User: The target is glutaredoxin from Agaricomycetidae: MSIYAAGEIDLDWERETRFLNKQYPIVVFSKTYCPYSKRAKELLAAYNIQPTPKIVEVDMRDDNNVIKLLLSRLTHHSTFPNILIQGKSIGGSDDLIALHNDRTLAKMLERAGVTIQSDLEF

The starting nanobody, numbered sequentially along its chain, is: QVQLVESGGGSVQAGGSLRLSCAASGSSVLIFFEGWYRQAPGKQRELVAAIILLVITNYADFVKGRFTISRDNAKNTVYLQMNSLKPEDTAVYYCKAAAIGRSPSGRQFKYWGQGTQVTVSS

Modelled complex:
């Protein structure tokens, strides 16, 4: 039996990633050399999140071109960092900082099912 | 067109190991492996191991740490390392992949391999 292409258009990538992202409620797509990516990772680290966010350094991967395209299509966010909470992109560094500054980030993380440090300074 | 060819199946005694391979050929653009499935006679095809967003792996409960999915992008190949095999692992194993068209609104096509038989004797 030879290979058969399914031939269907499947645009429900968010549903599939949501089911599987329960294993990694927080995922950060990052570039090691990017100051915005570094700032986002540092802010998240200050929350002492458990389980620890999954960090994907896209510039260190040989499949980076596929990852960039996939992220662009699934999240409609094509720059780095790209921060996913429960499989949904909240945007990049500026978006994360805004959520932190208006004090909604901690609530969003807790709703994602993670544990955070209660004595975090804002 | 994309072709997926599985290999590495065969007969093995319980407790043994096999390494399945699935190589993609044809289109040179934007093929990403989604995972491995299996189907025993008279049963529905079931997920064994998945790769989501190229970085997140998920395994069926019946795997219990015995199987490992991995990939080699240079060879355009996904693997399933199967250790501690049991007779209930006897099935035809299929890999699944998707190909995405080049445009941002491009179609996604799902592909299955023809399957490779794994038989585990007691």
């Amino acid at each position: 039996m030879s290979i058969y292409a399914a031939g269907e258009i499947d645009l429900d990538w968010e549903r599939e990633t949501r089911f599987l992202n329960k294993q990694y409620p927080i995922v950060v797509f990052s570039k090691t050399y990017c100051p915005y990516s570094k700032r986002a990772k540092e802010l998240l680290a200050a929350y002492n999140i458990q389980p620890t966010p999954k960090i994907v350094e896209v510039d260190m991967r040989d499949d980076n071109n596929v990852i960039k395209l996939l992220l662009s299509r699934l999240t409609h966010h094509s720059t780095f960092p790209n921060i996913l909470i429960q499989g949904k992109s909240i945007g990049g560094s500026d978006d994360l900082i805004a959520l932190h500054n208006d004090r909604t980030l901690a609530k969003m993380l807790e709703r994602a099912g993670v544990t955070i440090q209660s004595d975090l300074e804002f | 067109q994309v072709q997926l060819v599985e290999s590495g199946g065969g007969s093995v005694q319980a407790g043994g190991s096999l390494r399945l391979s699935c190589a993609a050929s044809g289109s040179s653009v934007l093929i990403f492996f989604e995972g491995w499935y299996r189907q025993a006679p008279g049963k529905q095809r079931e997920l064994v191991a998945a790769i989501i967003l190229l970085v997140i792996t998920n395994y069926a409960d019946f795997v219990k740490g015995r199987f490992t999915i991995s990939r080699d992008n240079a060879k355009n190949t996904v693997y399933l390392q199967m250790n501690s095999l049991k007779p209930e692992d006897t099935a035809v194993y299929y890999c699944k992949a998707a190909a995405i068209g080049r445009s941002p609104s491009g179609r996604q096509f799902k592909y299955w391999g023809q399957g490779t038989q794994v038989t585990v004797s007691s």

All structures and binding outcomes here are computer predictions rather than measurements.

Is the variant with L30I, I52D, S103G and K110D an improvement over the starting design?

Reply: No, it's a predicted step backward. The swaps span all three binding loops, CDR1 to CDR3, and add negative charge. Neither design is placed reliably on the target, so contacts can't explain the drop.

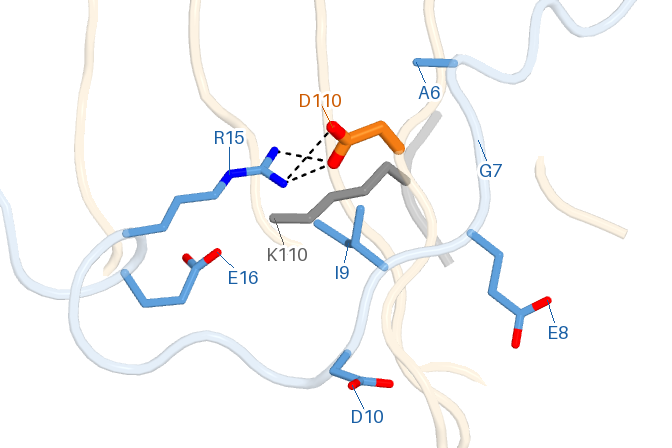
K110D near target Glu8 and Asp10, with old side chains gray, new ones orange and target residues blue. Here and below, any dashes link polar atoms that lie close in one sampled model; the text follows the consensus of the predictions, so the two can differ.

User: What does T57H do to the strength of the complex?

Reply: Nothing notable is predicted. With either threonine or the larger histidine at this CDR2 position, the binding geometry stays uncertain.

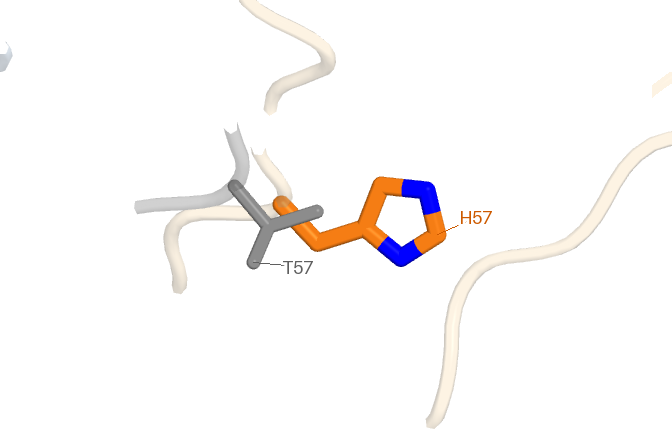
T57H, with no target residue close enough to draw.

User: Tell me what I52N, V55D, G101D and R102L do to affinity.

Reply: They lower predicted affinity. CDR2 loses hydrophobic side chains and CDR3 becomes more negative, but with no dependable placement, the cause is unclear.

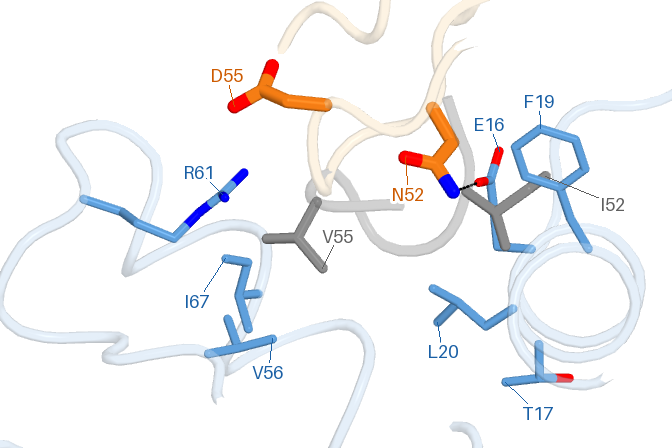
I52N and V55D near target Phe19, Leu20 and Arg61.

User: Does R107Y with Y111L improve on the starting design?

Reply: No, it's predicted to be on par. In CDR3, the binder's Tyr107 now grazes target Tyr4 and Arg73, while Leu111 finds no consistent partner. The starting sequence remains the working design.

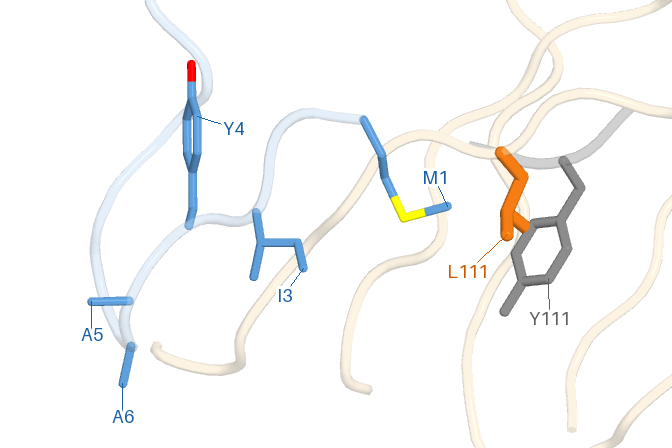
Y111L near target Ile3, Tyr4 and Ala5.

User: What do F33R and L54V do to the complex?

Reply: They strengthen it in the model, and a defined interface appears. In CDR1, the binder's Arg33 hydrogen-bonds to the backbone of target Glu16 and lies against that residue and Phe19. In CDR2, Val54 meets target Asp63. Arginine can donate hydrogen bonds where phenylalanine's ring cannot, which may help, though neither swap is tested alone. Both enter the working design.

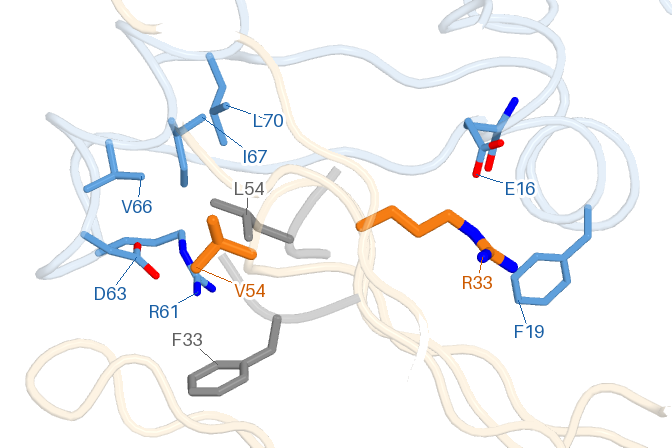
L54V and F33R near target Glu16, Phe19 and Asp63.

User: Tell me what R107E does to affinity.

Reply: It leaves predicted affinity about unchanged. Either side chain rests against target Ile9, suggesting that charge matters little here. The binder's Tyr111 loses its contact with target Ala5, and the swap isn't kept.

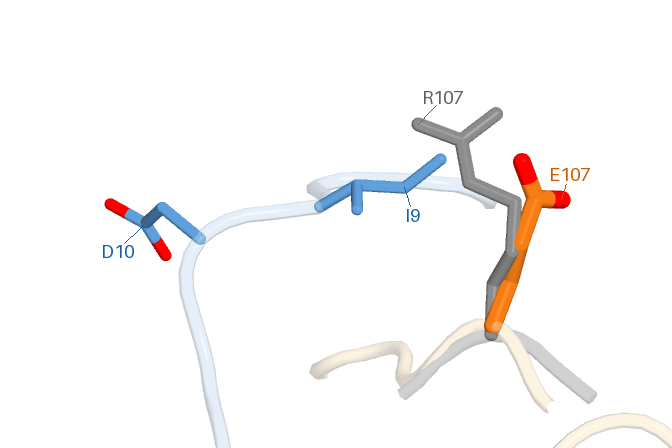
R107E beside target Ile9 and Asp10.

User: Is F109Y an improvement over the working design?

Reply: No, it's on par in the prediction. With the added hydroxyl, this CDR3 ring leaves target Gly7 and only brushes Glu8 and Leu11. The binder's Ile100 and Tyr111 also lose touch with target Leu74 and Ala5, respectively, at no evident cost.

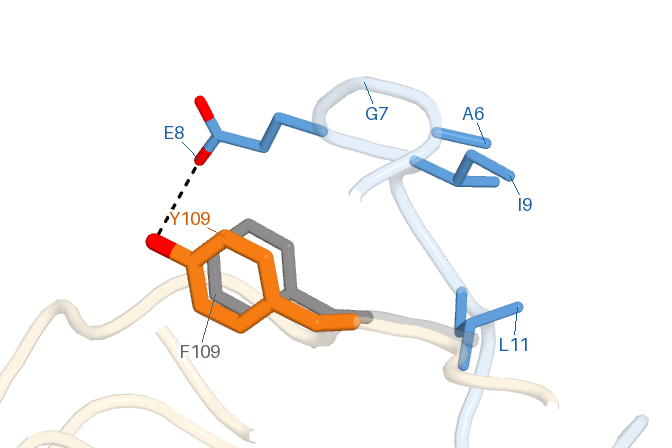
F109Y near target Gly7, Glu8 and Leu11.

User: What does pairing Q108R with F109Y do to the complex?

Reply: Nothing notable to its computed strength. The binder's Gln108 touches target Leu11 and Trp13 and hydrogen-bonds to the Trp13 backbone; arginine keeps only Leu11. Tyr109 stays against target Gly7. Elsewhere, the binder's Asn58 gains a hydrogen bond to the target's Phe19 backbone, while Phe32 leaves target Glu16. These changes may offset each other, and the working design stands.

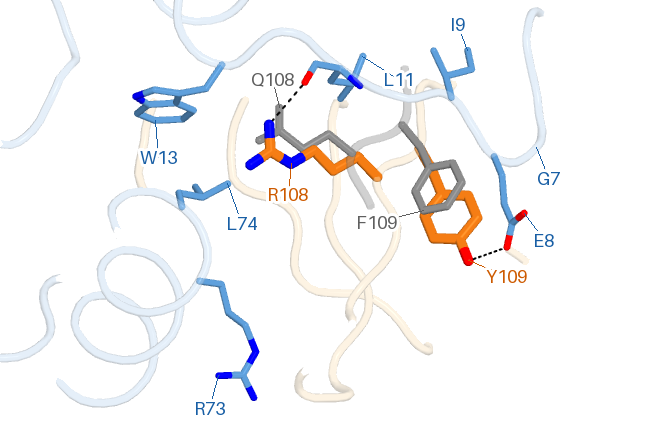
Q108R and F109Y near target Gly7, Leu11 and Trp13.

User: Tell me what N58G, A98L, Q108R and F109Y together do to affinity.

Reply: They raise predicted affinity, and the nanobody shifts position. In CDR2, Gly58 gives up asparagine's hydrogen bond to target Gln23. In CDR3, residue 98 moves from target Glu16 to skim Ala6 and Glu8, Arg108 settles against Ala6 and Gly7, and Tyr109 has no stable contact. The binder's Arg33 and Lys96 now reach target Trp13.

Since Q108R and F109Y were neutral as a pair, the gain probably needs N58G, A98L or both, perhaps by allowing the new orientation. All four are carried forward.

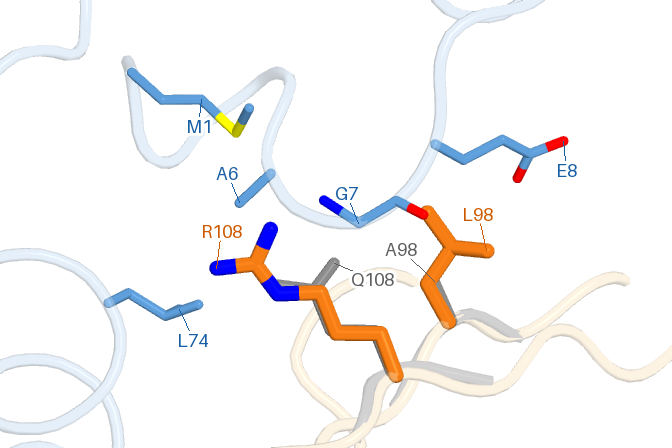
Q108R and A98L near target Ala6, Gly7 and Glu8, with the old binder laid onto the new pose.

User: Does the variant with G35L, I56H, S103F and R108M beat the working design?

Reply: No, it's a large predicted step backward, with no reliable placement left. The binder's Ile56 had nestled against target Tyr24 and Val27, a hydrophobic spot that may suit histidine poorly. Gly35 and Ser103 had little or no target contact, but bulk there could disturb the loops, and Arg108's charge is gone too. No single swap can be blamed.

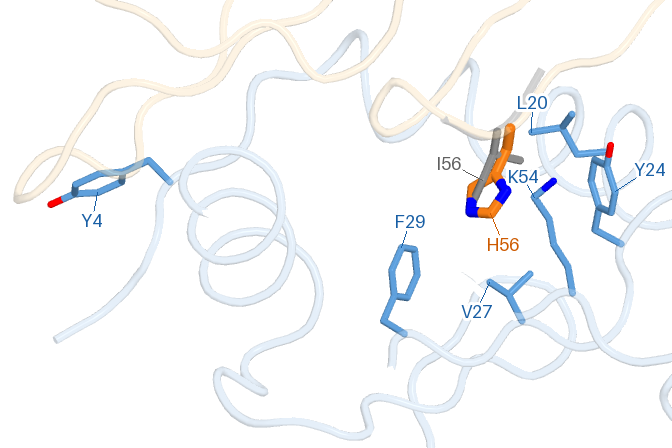
I56H near target Tyr24 and Val27.

User: What does I52D alone do to the complex?

Reply: It greatly strengthens the modelled complex and joins the working design. The binder's Ile52 touches target Tyr4 and Leu20; aspartate keeps only Leu20. Target Tyr4 now meets the binder's Gln1, and the backbone of binder Leu4 hydrogen-bonds to target Ser2. Arg33 gains target Leu20, while Leu53 loses target Leu70.

Aspartate forms no salt bridge with the target, so its own contacts don't explain the gain. It may free the target's N-terminus to settle along the framework. The same swap was in the first, losing variant, so context seems to matter.

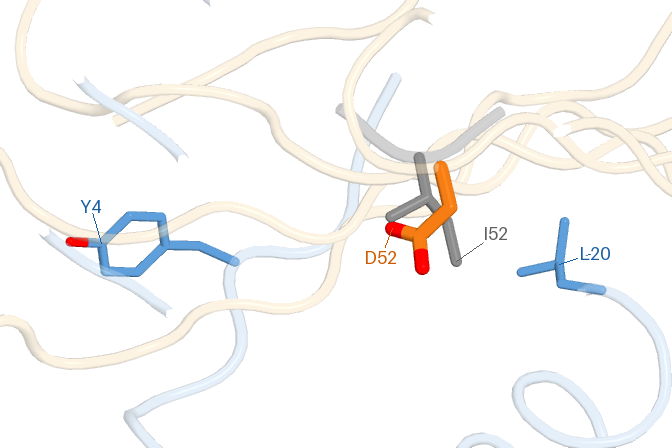
I52D near target Tyr4 and Leu20.

User: Tell me what L98F, G101T, S103W and K110N do to affinity.

Reply: They lower predicted affinity sharply, and the docking becomes uncertain. In the working design's CDR3, Leu98 sits against target Trp13, Gly101's backbone hydrogen-bonds to Arg73, and Lys110 forms a salt bridge with Asp10. Asparagine cannot keep that charge pairing, and the other, bulkier residues may crowd the loop, though their effects can't be separated.

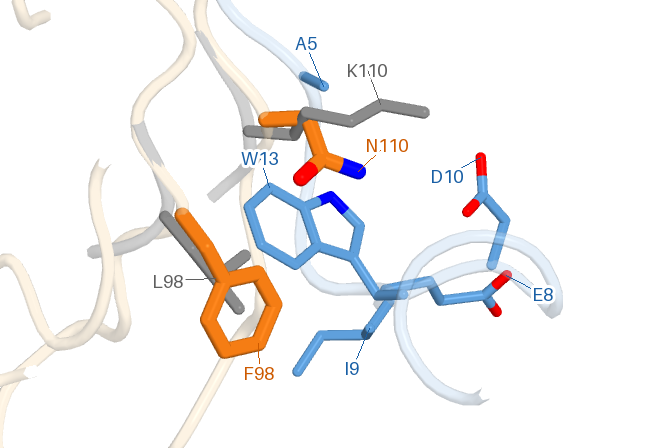
K110N and L98F near target Asp10 and Trp13, with the variant laid onto the earlier design's pose.

User: Is the variant with V54F, T57V, K96R and R108D an improvement?

Reply: No, it's predicted to be far worse. The binder's Phe54 extends valine's contact with target Ile67 to Phe29, Leu70 and Leu71. Arg96 preserves the salt bridge to target Glu16, while residues 57 and 108 remain marginal. But the nanobody shifts, and its framework loses target Tyr4 and Ser2. Extra hydrophobic contact may not make up for that displacement.

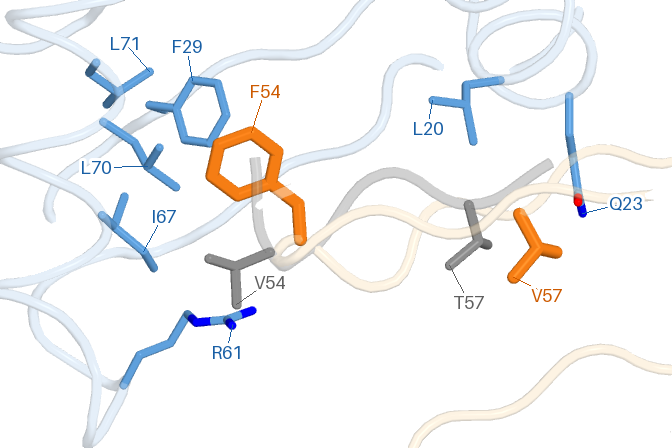
V54F and T57V near target Leu20, Phe29, Ile67 and Leu70.

User: What does F32W do to the complex?

Reply: It weakens the predicted complex greatly. In CDR1, tryptophan keeps phenylalanine's contacts with target Leu70 and Leu74 and adds Trp13. However, the framework again loses target Tyr4 and Ser2, and the binder's Leu53 loses target Phe29. As this is a lone swap, the larger ring probably fits poorly enough to disturb distant contacts.

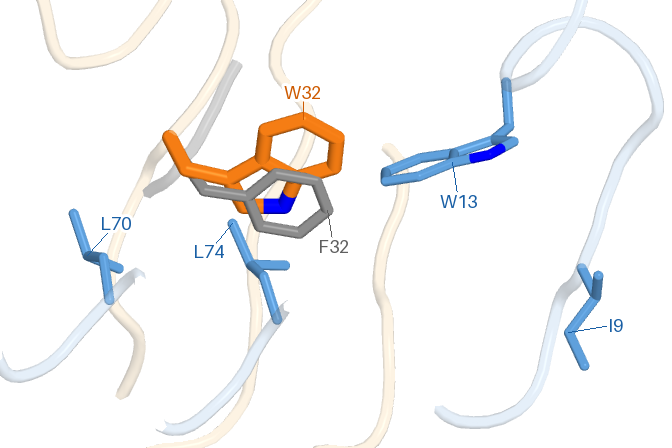
F32W near target Trp13, Leu70 and Leu74.

User: Tell me what S28G, F32Y, R33I and R102I do to affinity.

Reply: They lower computed affinity steeply, leaving no trustworthy placement. Isoleucine cannot reproduce Arg33's hydrogen bonds to target Thr17 and the Trp13 backbone, and Tyr32 adds a hydroxyl where phenylalanine faced target leucines. Either could hurt. The binder's Ser28 had no steady contact, and Arg102 bonded to target Arg73 through its backbone, so their roles are less clear.

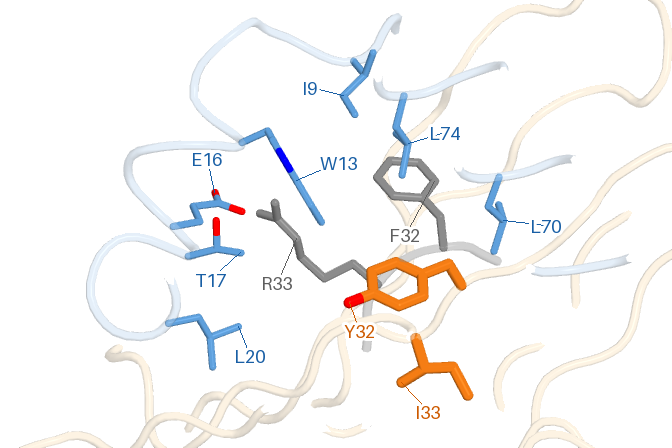
R33I and F32Y near target Trp13, Thr17, Leu70 and Leu74.

User: Do L30I, R33F, R108L and K110A improve on the working design?

Reply: No, they're a large predicted step backward. The nanobody shifts, with Ile30 moving from target Leu69 and Leu70 to Val66, and Leu108 meeting Leu74. Phe33 holds no steady contact, and Ala110 touches target Tyr4 but loses the Asp10 salt bridge and the backbone bond with Ala5. Losing these polar anchors plausibly contributes, though no swap is isolated.

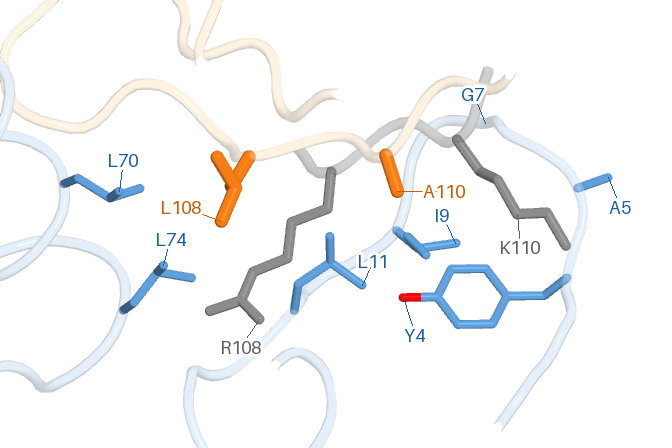
R108L and K110A near target Tyr4, Ala5 and Leu74.

User: Which design is best overall, and what does this target want?

Reply: The best carries F33R, I52D, L54V, N58G, A98L, Q108R and F109Y, and is predicted to bind far better than the start, with a confidently modelled interface: QVQLVESGGGSVQAGGSLRLSCAASGSSVLIFREGWYRQAPGKQRELVAAIDLVVITGYADFVKGRFTISRDNAKNTVYLQMNSLKPEDTAVYYCKALAIGRSPSGRRYKYWGQGTQVTVSS

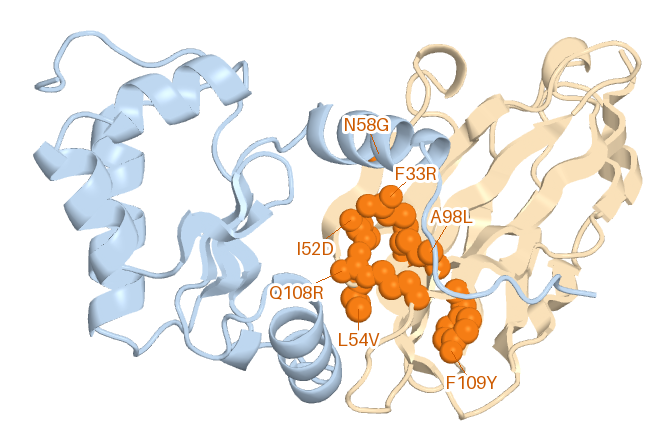
The final complex, with the target pale blue, the binder pale orange and changed side chains as orange spheres.

The predictions favor hydrophobic side chains of the right size: binder Leu30 and Phe32 against the target helix bearing Leu69, Leu70 and Leu74, Leu98 against Trp13, and Leu53, Val54, Val55 and Ile56 across target Phe29, Ile67, Val56 and Val27.

They also favor polar anchors: binder Arg33 hydrogen-bonding to target Trp13 and Thr17, Lys96 and Tyr37 engaging Glu16, and Lys110 pairing with Asp10. Backbone hydrogen bonds tie binder Gly101 and Arg102 to target Arg73, and the framework to the target's N-terminus. In this setting, position 52 prefers aspartate to isoleucine.

The clearest thing to avoid is tryptophan at binder position 32. Removing Arg33 or Lys110, or enlarging Val54, also looks risky, though that evidence comes only from combined swaps. More local contact doesn't improve predicted binding when the rest of the interface slips.